# Mutations in a minibinder against ribosomal protein uS9

The target was the bacterial small ribosomal subunit protein uS9.

Target sequence: MPKENNKNTTEEIKVEDPKKKKPLKKGFISGTGRRKTATASVFLWQSKGDFIVNDKPIKEYFPSEVDQLEWVRPFHSVGIAHPEAKFSASIKVAGSGKTGQLGAVMHGISRALAKISEENQIALRKDGLLTRDSRMVERKKYFLHKARKRPQYSKR

Starting binder sequence: GEHPKLSEGELRRYFEEVKREFRGLQRMYHEGKLSDAEFFDLMFNLHEEASSFFYDHAETDDLADKFIEELEELMAEFFDSQ

Backbone model:
């Protein structure tokens, strides 16, 4: 009787199959992101592996190079240059179009990373990645740099 | 925008239903009726469905975040106990 003899030596093969979900293990960190009407549920592990979005590799789901630069921004904010070398994630995203979904994913990743440490939370907040509209924070950040150069002549 | 907004009390009743479903998944898992992968997939789907519901139907995203964070704490507590 053929069984699912998953005890074969091939079970040493890591979870590299993009369709196969991570086994139930401790240490995942959840984050939920929102952009426009898009919602992203992010489960993040601090171990090397794949980033999967809606059962597809993240580079397949968001294929453009601009998109690649966007979803890695939260990792860069906390000092991780190559997220796939130290992290893995399972992500479900729904609603809106791909642009809104990408924003929701970024927001969800940022919220998950912020739970890892206070240092992460501070860095992500400073970069505006914990708000729902990062474009507004980026313009505000530029304005604050200009404001610091001029306030010395206001008698405050 | 295109979804009717619910009162906090109505959202709380929905959250009780989500918690009931999560407890059902936990029971099935402990009884050996779900593999690790099946349980993870069902829980992950529940999280996405609930989060989307809260964002669609709460008057503000801050109210939705309150319920979602509460759900995420419950899920984390379960995984920490395994």
């Amino acid at each position: 009787m053929p069984k699912e003899n998953n005890k074969n030596t091939t079970e040493e093969i890591k979870v590299e199959d993009p369709k196969k979900k991570k086994p139930l293990k401790k240490g995942f960190i959840s984050g939920t992101g929102r952009r426009k009407t898009a919602t992203a549920s992010v489960f993040l592990w601090q171990s090397k592996g794949d980033f999967i979005v809606n059962d597809k590799p993240i580079k397949e789901y968001f294929p453009s190079e601009v998109d690649q630069l966007e979803w890695v921004r939260p990792f860069h904010s906390v000092g991780i240059a190559h997220p796939e070398a130290k992290f893995s994630a399972s992500i479900k995203v729904a609603g809106s179009g791909k642009t809104g979904q990408l924003g929701a994913v970024m927001h969800g990743i940022s919220r998950a990373l912020a739970k890892i440490s206070e240092e992460n939370q501070i860095a992500l907040r400073k970069d505006g990645l914990l708000t729902r509209d990062s474009r507004m924070v980026e313009r505000k950040k530029y304005f604050l740099h200009k404001a610091r150069k001029r306030p010395q002549y206001s008698k405050r | 925008g295109e979804h009717p907004k619910l009162s906090e009390g109505e959202l709380r009743r929905y959250f009780e239903e989500v918690k009931r479903e999560f407890r059902g998944l936990q029971r099935m898992y402990h009884e050996g009726k779900l593999s690790d992968a099946e349980f993870f997939d069902l829980m992950f789907n529940l999280h996405e469905e609930a989060s989307s519901f809260f964002y669609d139907h709460a008057e503000t995203d801050d109210l939705a975040d309150k319920f979602i964070e509460e759900l995420e704490e419950l899920m984390a507590e379960f995984f920490d106990s395994q």

All structures and binding outcomes described here were computed by a model, and none was measured.

## Round 1: D65S

Binder D65, on helix 3, formed salt bridges with target R111 and R132. Its mutation to serine was expected to reduce affinity sharply relative to the starting design, the first baseline. The variant could not be placed reliably on the target, probably because a short, neutral side chain could not balance the arginines' charge.

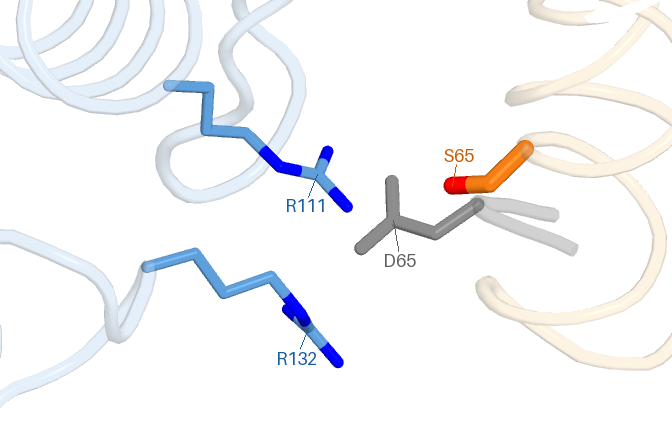
D65S beside target R111 and R132, with the old side chain in gray, the new one in orange and target residues in blue. In every panel, a dashed line is a polar contact in that particular model; the text counts only contacts that most of the models share.

## Round 2: Y55D

On binder helix 2, Y55 lay against target T32, R34 and T39 and hydrogen-bonded to R111. With aspartate there, the design was predicted to bind far more weakly. No convincing complex emerged, suggesting that a negative charge near the arginines could not replace the ring's surface and reach.

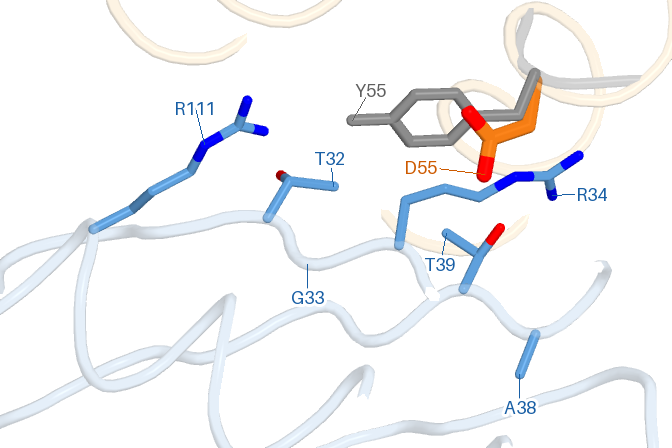
Y55D overlaid on the baseline pose, near target T32, R34, T39 and R111.

## Round 3: F44R

Arginine replaced binder F44, a helix 2 residue that rested on target S41, F43, S90, I91 and K92. Predicted binding was essentially unchanged, and F44 stayed. In a shifted pose, R44 paired with target D55 and hydrogen-bonded to S90, but its nearness to the positive K92 may have offset those gains.

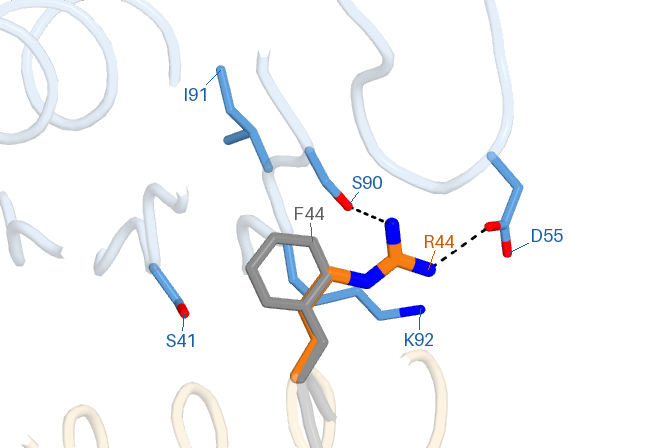
F44R near target D55, S90 and K92, with the old binder overlaid on the new pose.

## Round 4: F44W

The same phenylalanine, seated on the target strands around F43 and S90, became tryptophan. This variant was a much poorer predicted binder. It had no well-defined placement, perhaps because the larger, rigid ring did not fit between helix and strands.

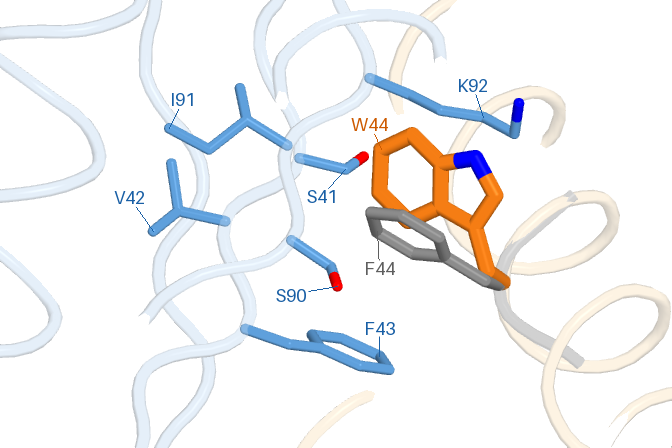
F44W overlaid on the baseline pose, near target S41, F43, S90 and K92.

## Round 5: F79V

Near the end of binder helix 3, F79 contacted target L24 and F28. Substituting valine was expected to enhance affinity, and the mutation entered the baseline. V79 kept both contacts while the pose adjusted, bringing binder A76 against target F28 and binder D56 into a salt bridge with target R34. The smaller hydrophobic group plausibly let the helix settle closer.

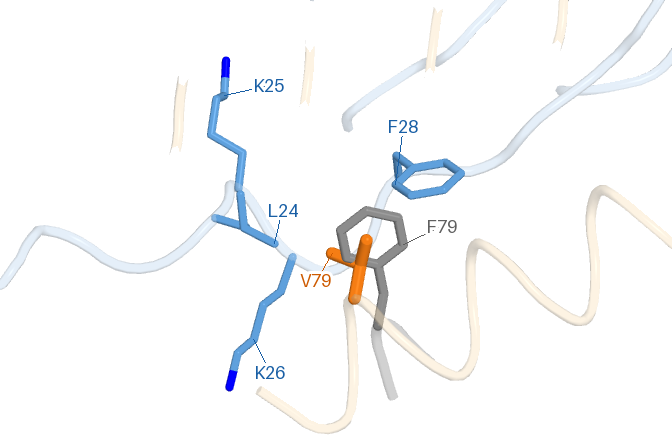
F79V beside target L24, K25, K26 and F28.

## Round 6: I68S

Binder I68, which leaned on target T32 from helix 3, was changed to serine. The mutation was predicted to diminish binding and was not kept. S68 hydrogen-bonded to T32, but this apparently did not repay the loss of nonpolar packing, as a hydroxyl must give up bonds to water when buried.

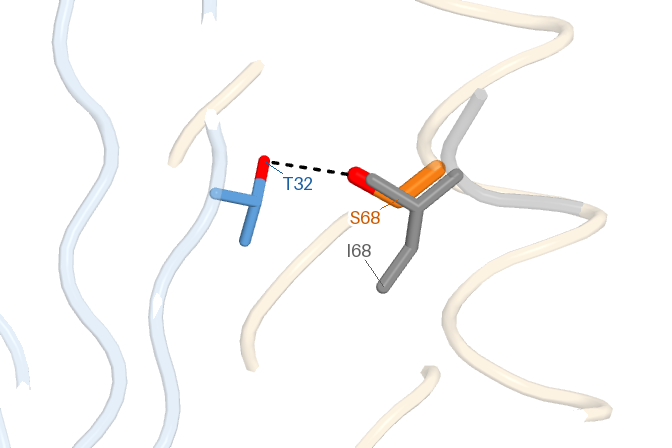
I68S beside target T32.

## Round 7: M43R

In the baseline, M43 on binder helix 2 nestled against target F28 and F43. Arginine in its place was expected to reduce affinity greatly. The model found no dependable bound arrangement, consistent with the cost of burying a charge in an aromatic patch.

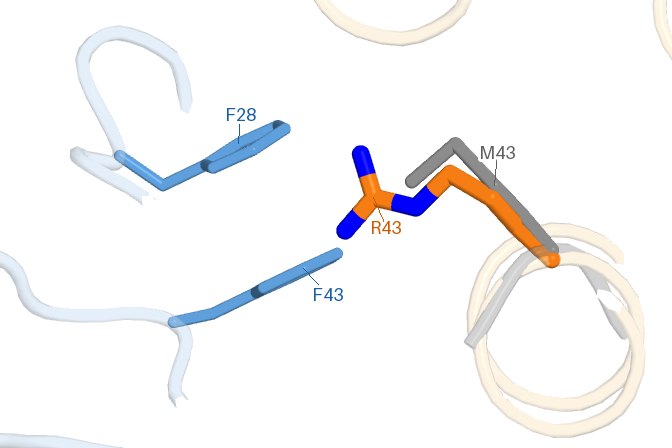
M43R overlaid on the baseline pose, beside target F28 and F43.

## Round 8: E48T

Threonine replaced binder E48, which ran alongside target K92 from helix 2. The result was a poorer predicted binder, so glutamate remained. T48 hydrogen-bonded to target S41; elsewhere, binder D62 gained a salt bridge to target R132, while binder D56 lost its own to target R34. Threonine's branching next to the backbone may have suited this helical site poorly.

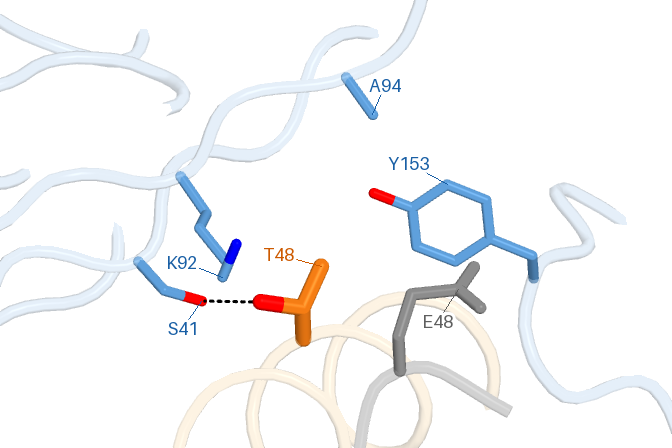
E48T near target S41, K92 and A94.

## Round 9: F44M

Binder F44, still touching target S41, F43, S90, I91 and K92, was mutated to methionine. The design was predicted to bind more tightly, making F44M/F79V the baseline. M44 retained contact with F43, S90 and K92, while binder H47 gained packing against target T32 and binder E48 a backbone hydrogen bond with target S41. A flexible, uncharged chain probably covered the strands while letting its neighbors seat better.

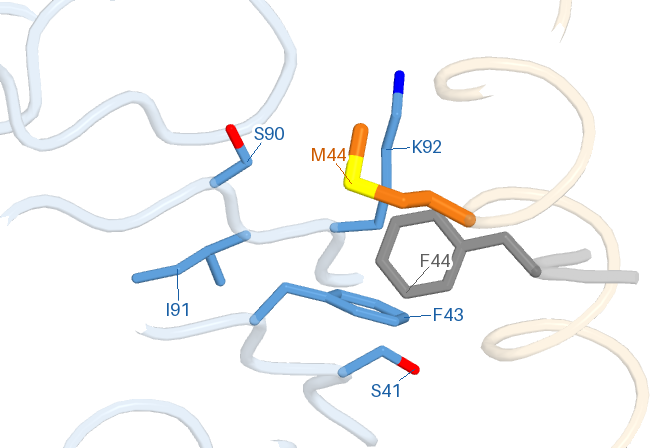
F44M among target S41, F43, S90, I91 and K92.

## Round 10: Y55E

Glutamate took the place of binder Y55, whose ring spanned target T32, R34 and T39 and whose hydrogen bond reached R111. This mutation was expected to reduce affinity and was dropped. E55 touched R34 and formed a salt bridge with target R132, but lost the tyrosine's other partners, and binder H47 lost its packing against T32. As with aspartate, charge seemed a poor substitute for broad aromatic contact.

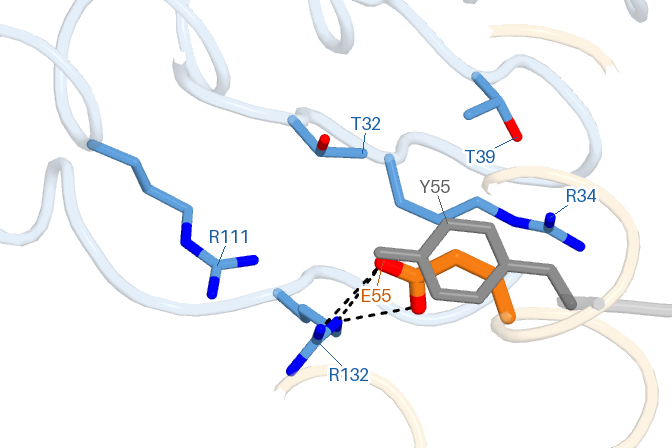
Y55E near target T32, R34, T39, R111 and R132.

## Round 11: V79L

Binder V79, by now in contact with target L24, K26 and F28, was lengthened to leucine. The variant was predicted to bind more weakly, and valine stayed. L79 reached only F28, and as the pose moved, binder F40 and M43 lost that same ring and binder D36 lost target P23. Like phenylalanine, leucine may have been too large for close seating.

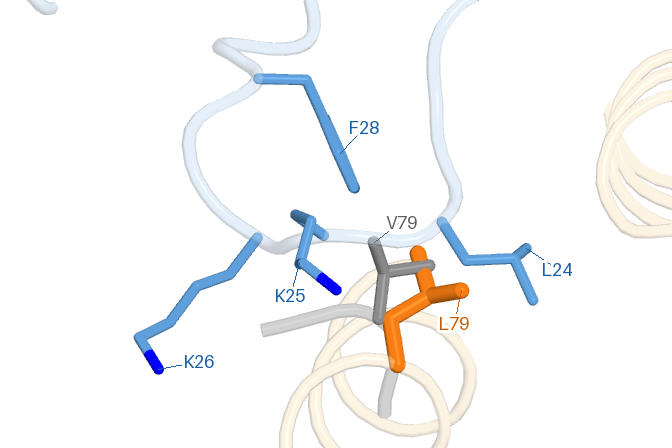
V79L beside target L24, K25, K26 and F28.

## Round 12: E48S

Binder E48, with its contact to target K92 and backbone hydrogen bond to S41, was shortened to serine. Predicted affinity held about level, leaving the baseline in place. S48 only grazed target S41, K92 and A94, but a shifted pose added contacts elsewhere, including binder F40 with target L24. Glutamate thus appeared dispensable, hinting that threonine's shape had been the problem, although the two mutations were made on different baselines.

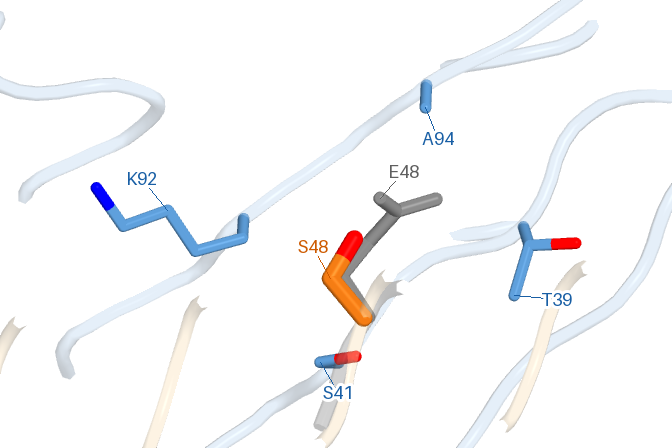
E48S near target T39, S41, K92 and A94.

## Round 13: D36K

At the start of binder helix 2, D36 sat against target loop residues P23 and L24. Reversing its charge with lysine was predicted to diminish binding, so aspartate was retained. K36 kept only L24, binder A76 lost target F28, and binder D80 lost its hydrogen bond to the backbone of target G27. The lysine-rich loop may have disfavored another positive charge nearby.

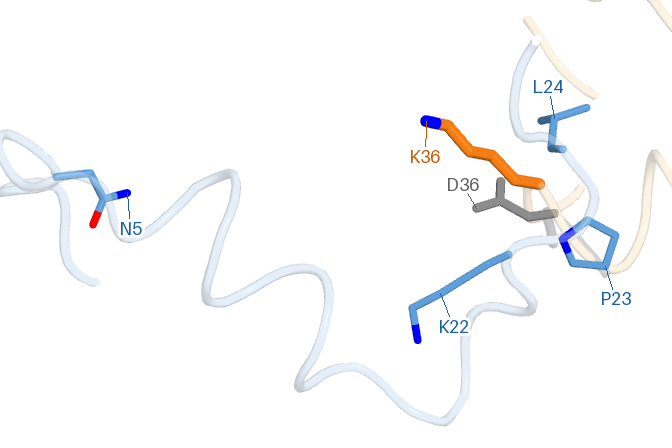
D36K beside target K22, P23 and L24.

## Round 14: D61Y

Tyrosine replaced binder D61, a helix 3 residue that lay against target R132 in a salt bridge. The variant was a comparable predicted binder and was not adopted. With the pose shifted, Y61 touched target R132, D133 and M136, and binder D65 took up a salt bridge to R132, which together may have compensated for the lost pairing.

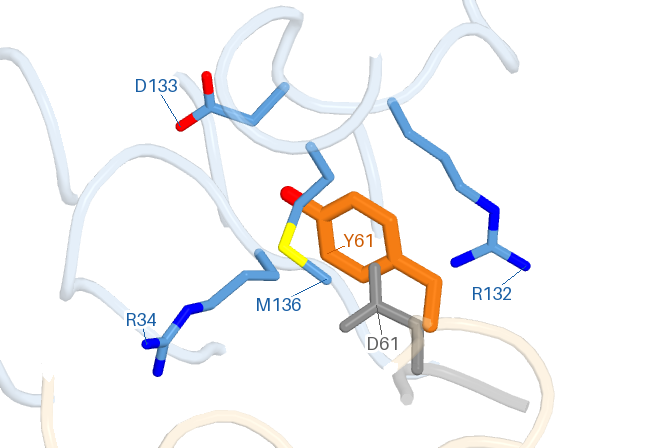
D61Y near target R132, D133 and M136.

## Round 15: S51A

Binder S51, on helix 2, made only glancing contact with target T32, T39 and S41. Alanine left predicted binding much as it was, and the baseline stood. A51 likewise just brushed T32 and T39, suggesting that the hydroxyl had contributed little.

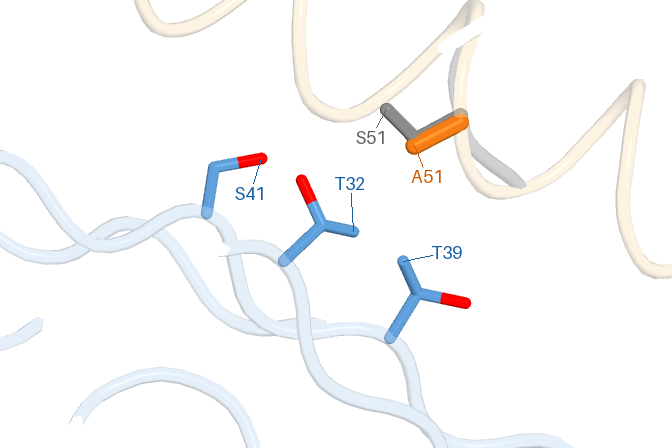
S51A near target T32, T39 and S41.

## Round 16: E72K

From helix 3, binder E72 hydrogen-bonded to target S30 and T32 and formed a salt bridge with K115. Lysine here was expected to reduce affinity severely. K72 merely rested on S30 in an altered pose, and packing was lost between binder M43, H47 and D61 and target F28, T32 and R132, respectively. Removing hydrogen-bond acceptors and placing a like charge near K115 probably released an anchor for the wider interface.

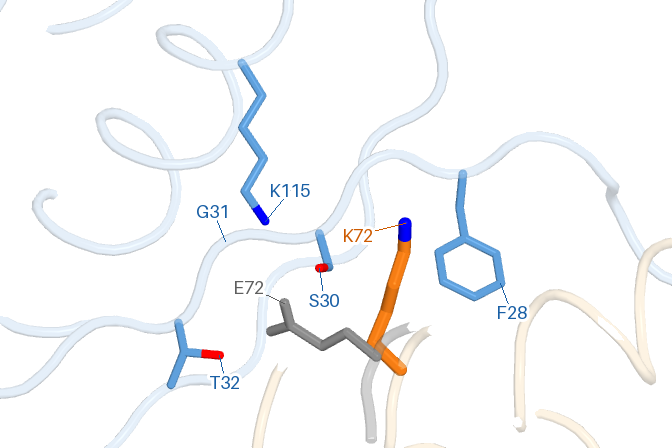
E72K near target S30, T32 and K115.

## Round 17: H47Y

Binder H47, on helix 2, touched target T32, S41 and F43 and hydrogen-bonded to S41. The tyrosine variant was predicted to bind more weakly and was set aside. Y47 added contact with target S30 and traded the S41 hydrogen bond for one to the backbone of target G31. The pose shifted, separating binder F40 and M43 from target F28 and breaking the backbone bond between binder E48 and S41. The larger ring apparently displaced more useful contacts than it created.

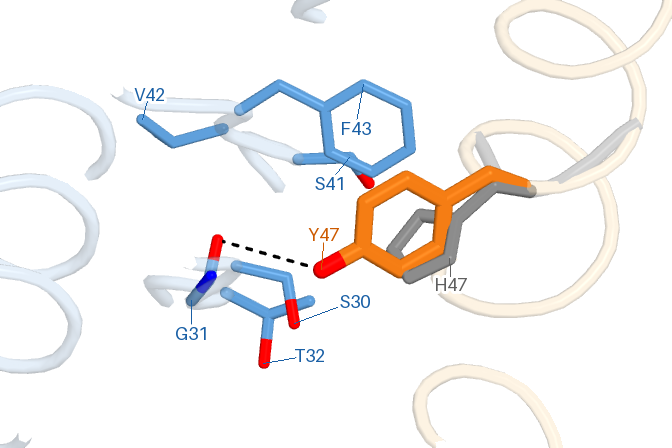
H47Y near target S30, G31, T32, S41 and F43, with the old binder overlaid on the new pose.

## The F44M/F79V design

The best design of the series carried F44M/F79V. It was a far better predicted binder than the starting sequence, with a confidently modelled interface.

Final binder sequence: GEHPKLSEGELRRYFEEVKREFRGLQRMYHEGKLSDAEFFDLMMNLHEEASSFFYDHAETDDLADKFIEELEELMAEFVDSQ

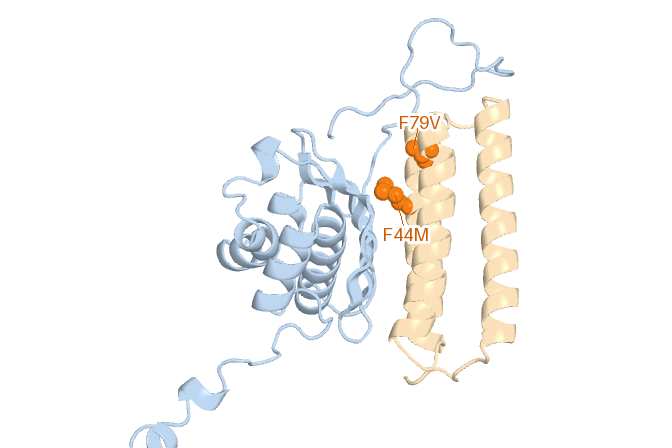
The whole final complex, with the target in pale blue, the binder in pale orange and the F44M/F79V side chains as orange spheres.

## What the predictions favored against uS9

The predictions favored a closely fitted hydrophobic surface, with binder F40, M43, M44, A76 and V79 covering the region around target L24, F28 and F43. Fit seemed to matter more than bulk: flexible methionine did best at position 44, and compact valine at 79. Around target T32, the preferred binder residues were histidine at 47, tyrosine at 55 and nonpolar isoleucine at 68. Acidic side chains were favored at 65 and 72, opposite target R111 and K115, whereas binder positions 51 and 61 tolerated the mutations tried, and 48 accepted serine but not threonine.

The predictions argued against positive charge at binder positions 36, 43 and 72, against acids at 55, and against oversized residues such as tryptophan at 44, tyrosine at 47 or leucine at 79. A new hydrogen bond or salt bridge was not enough to improve predicted binding when it came at the expense of existing packing.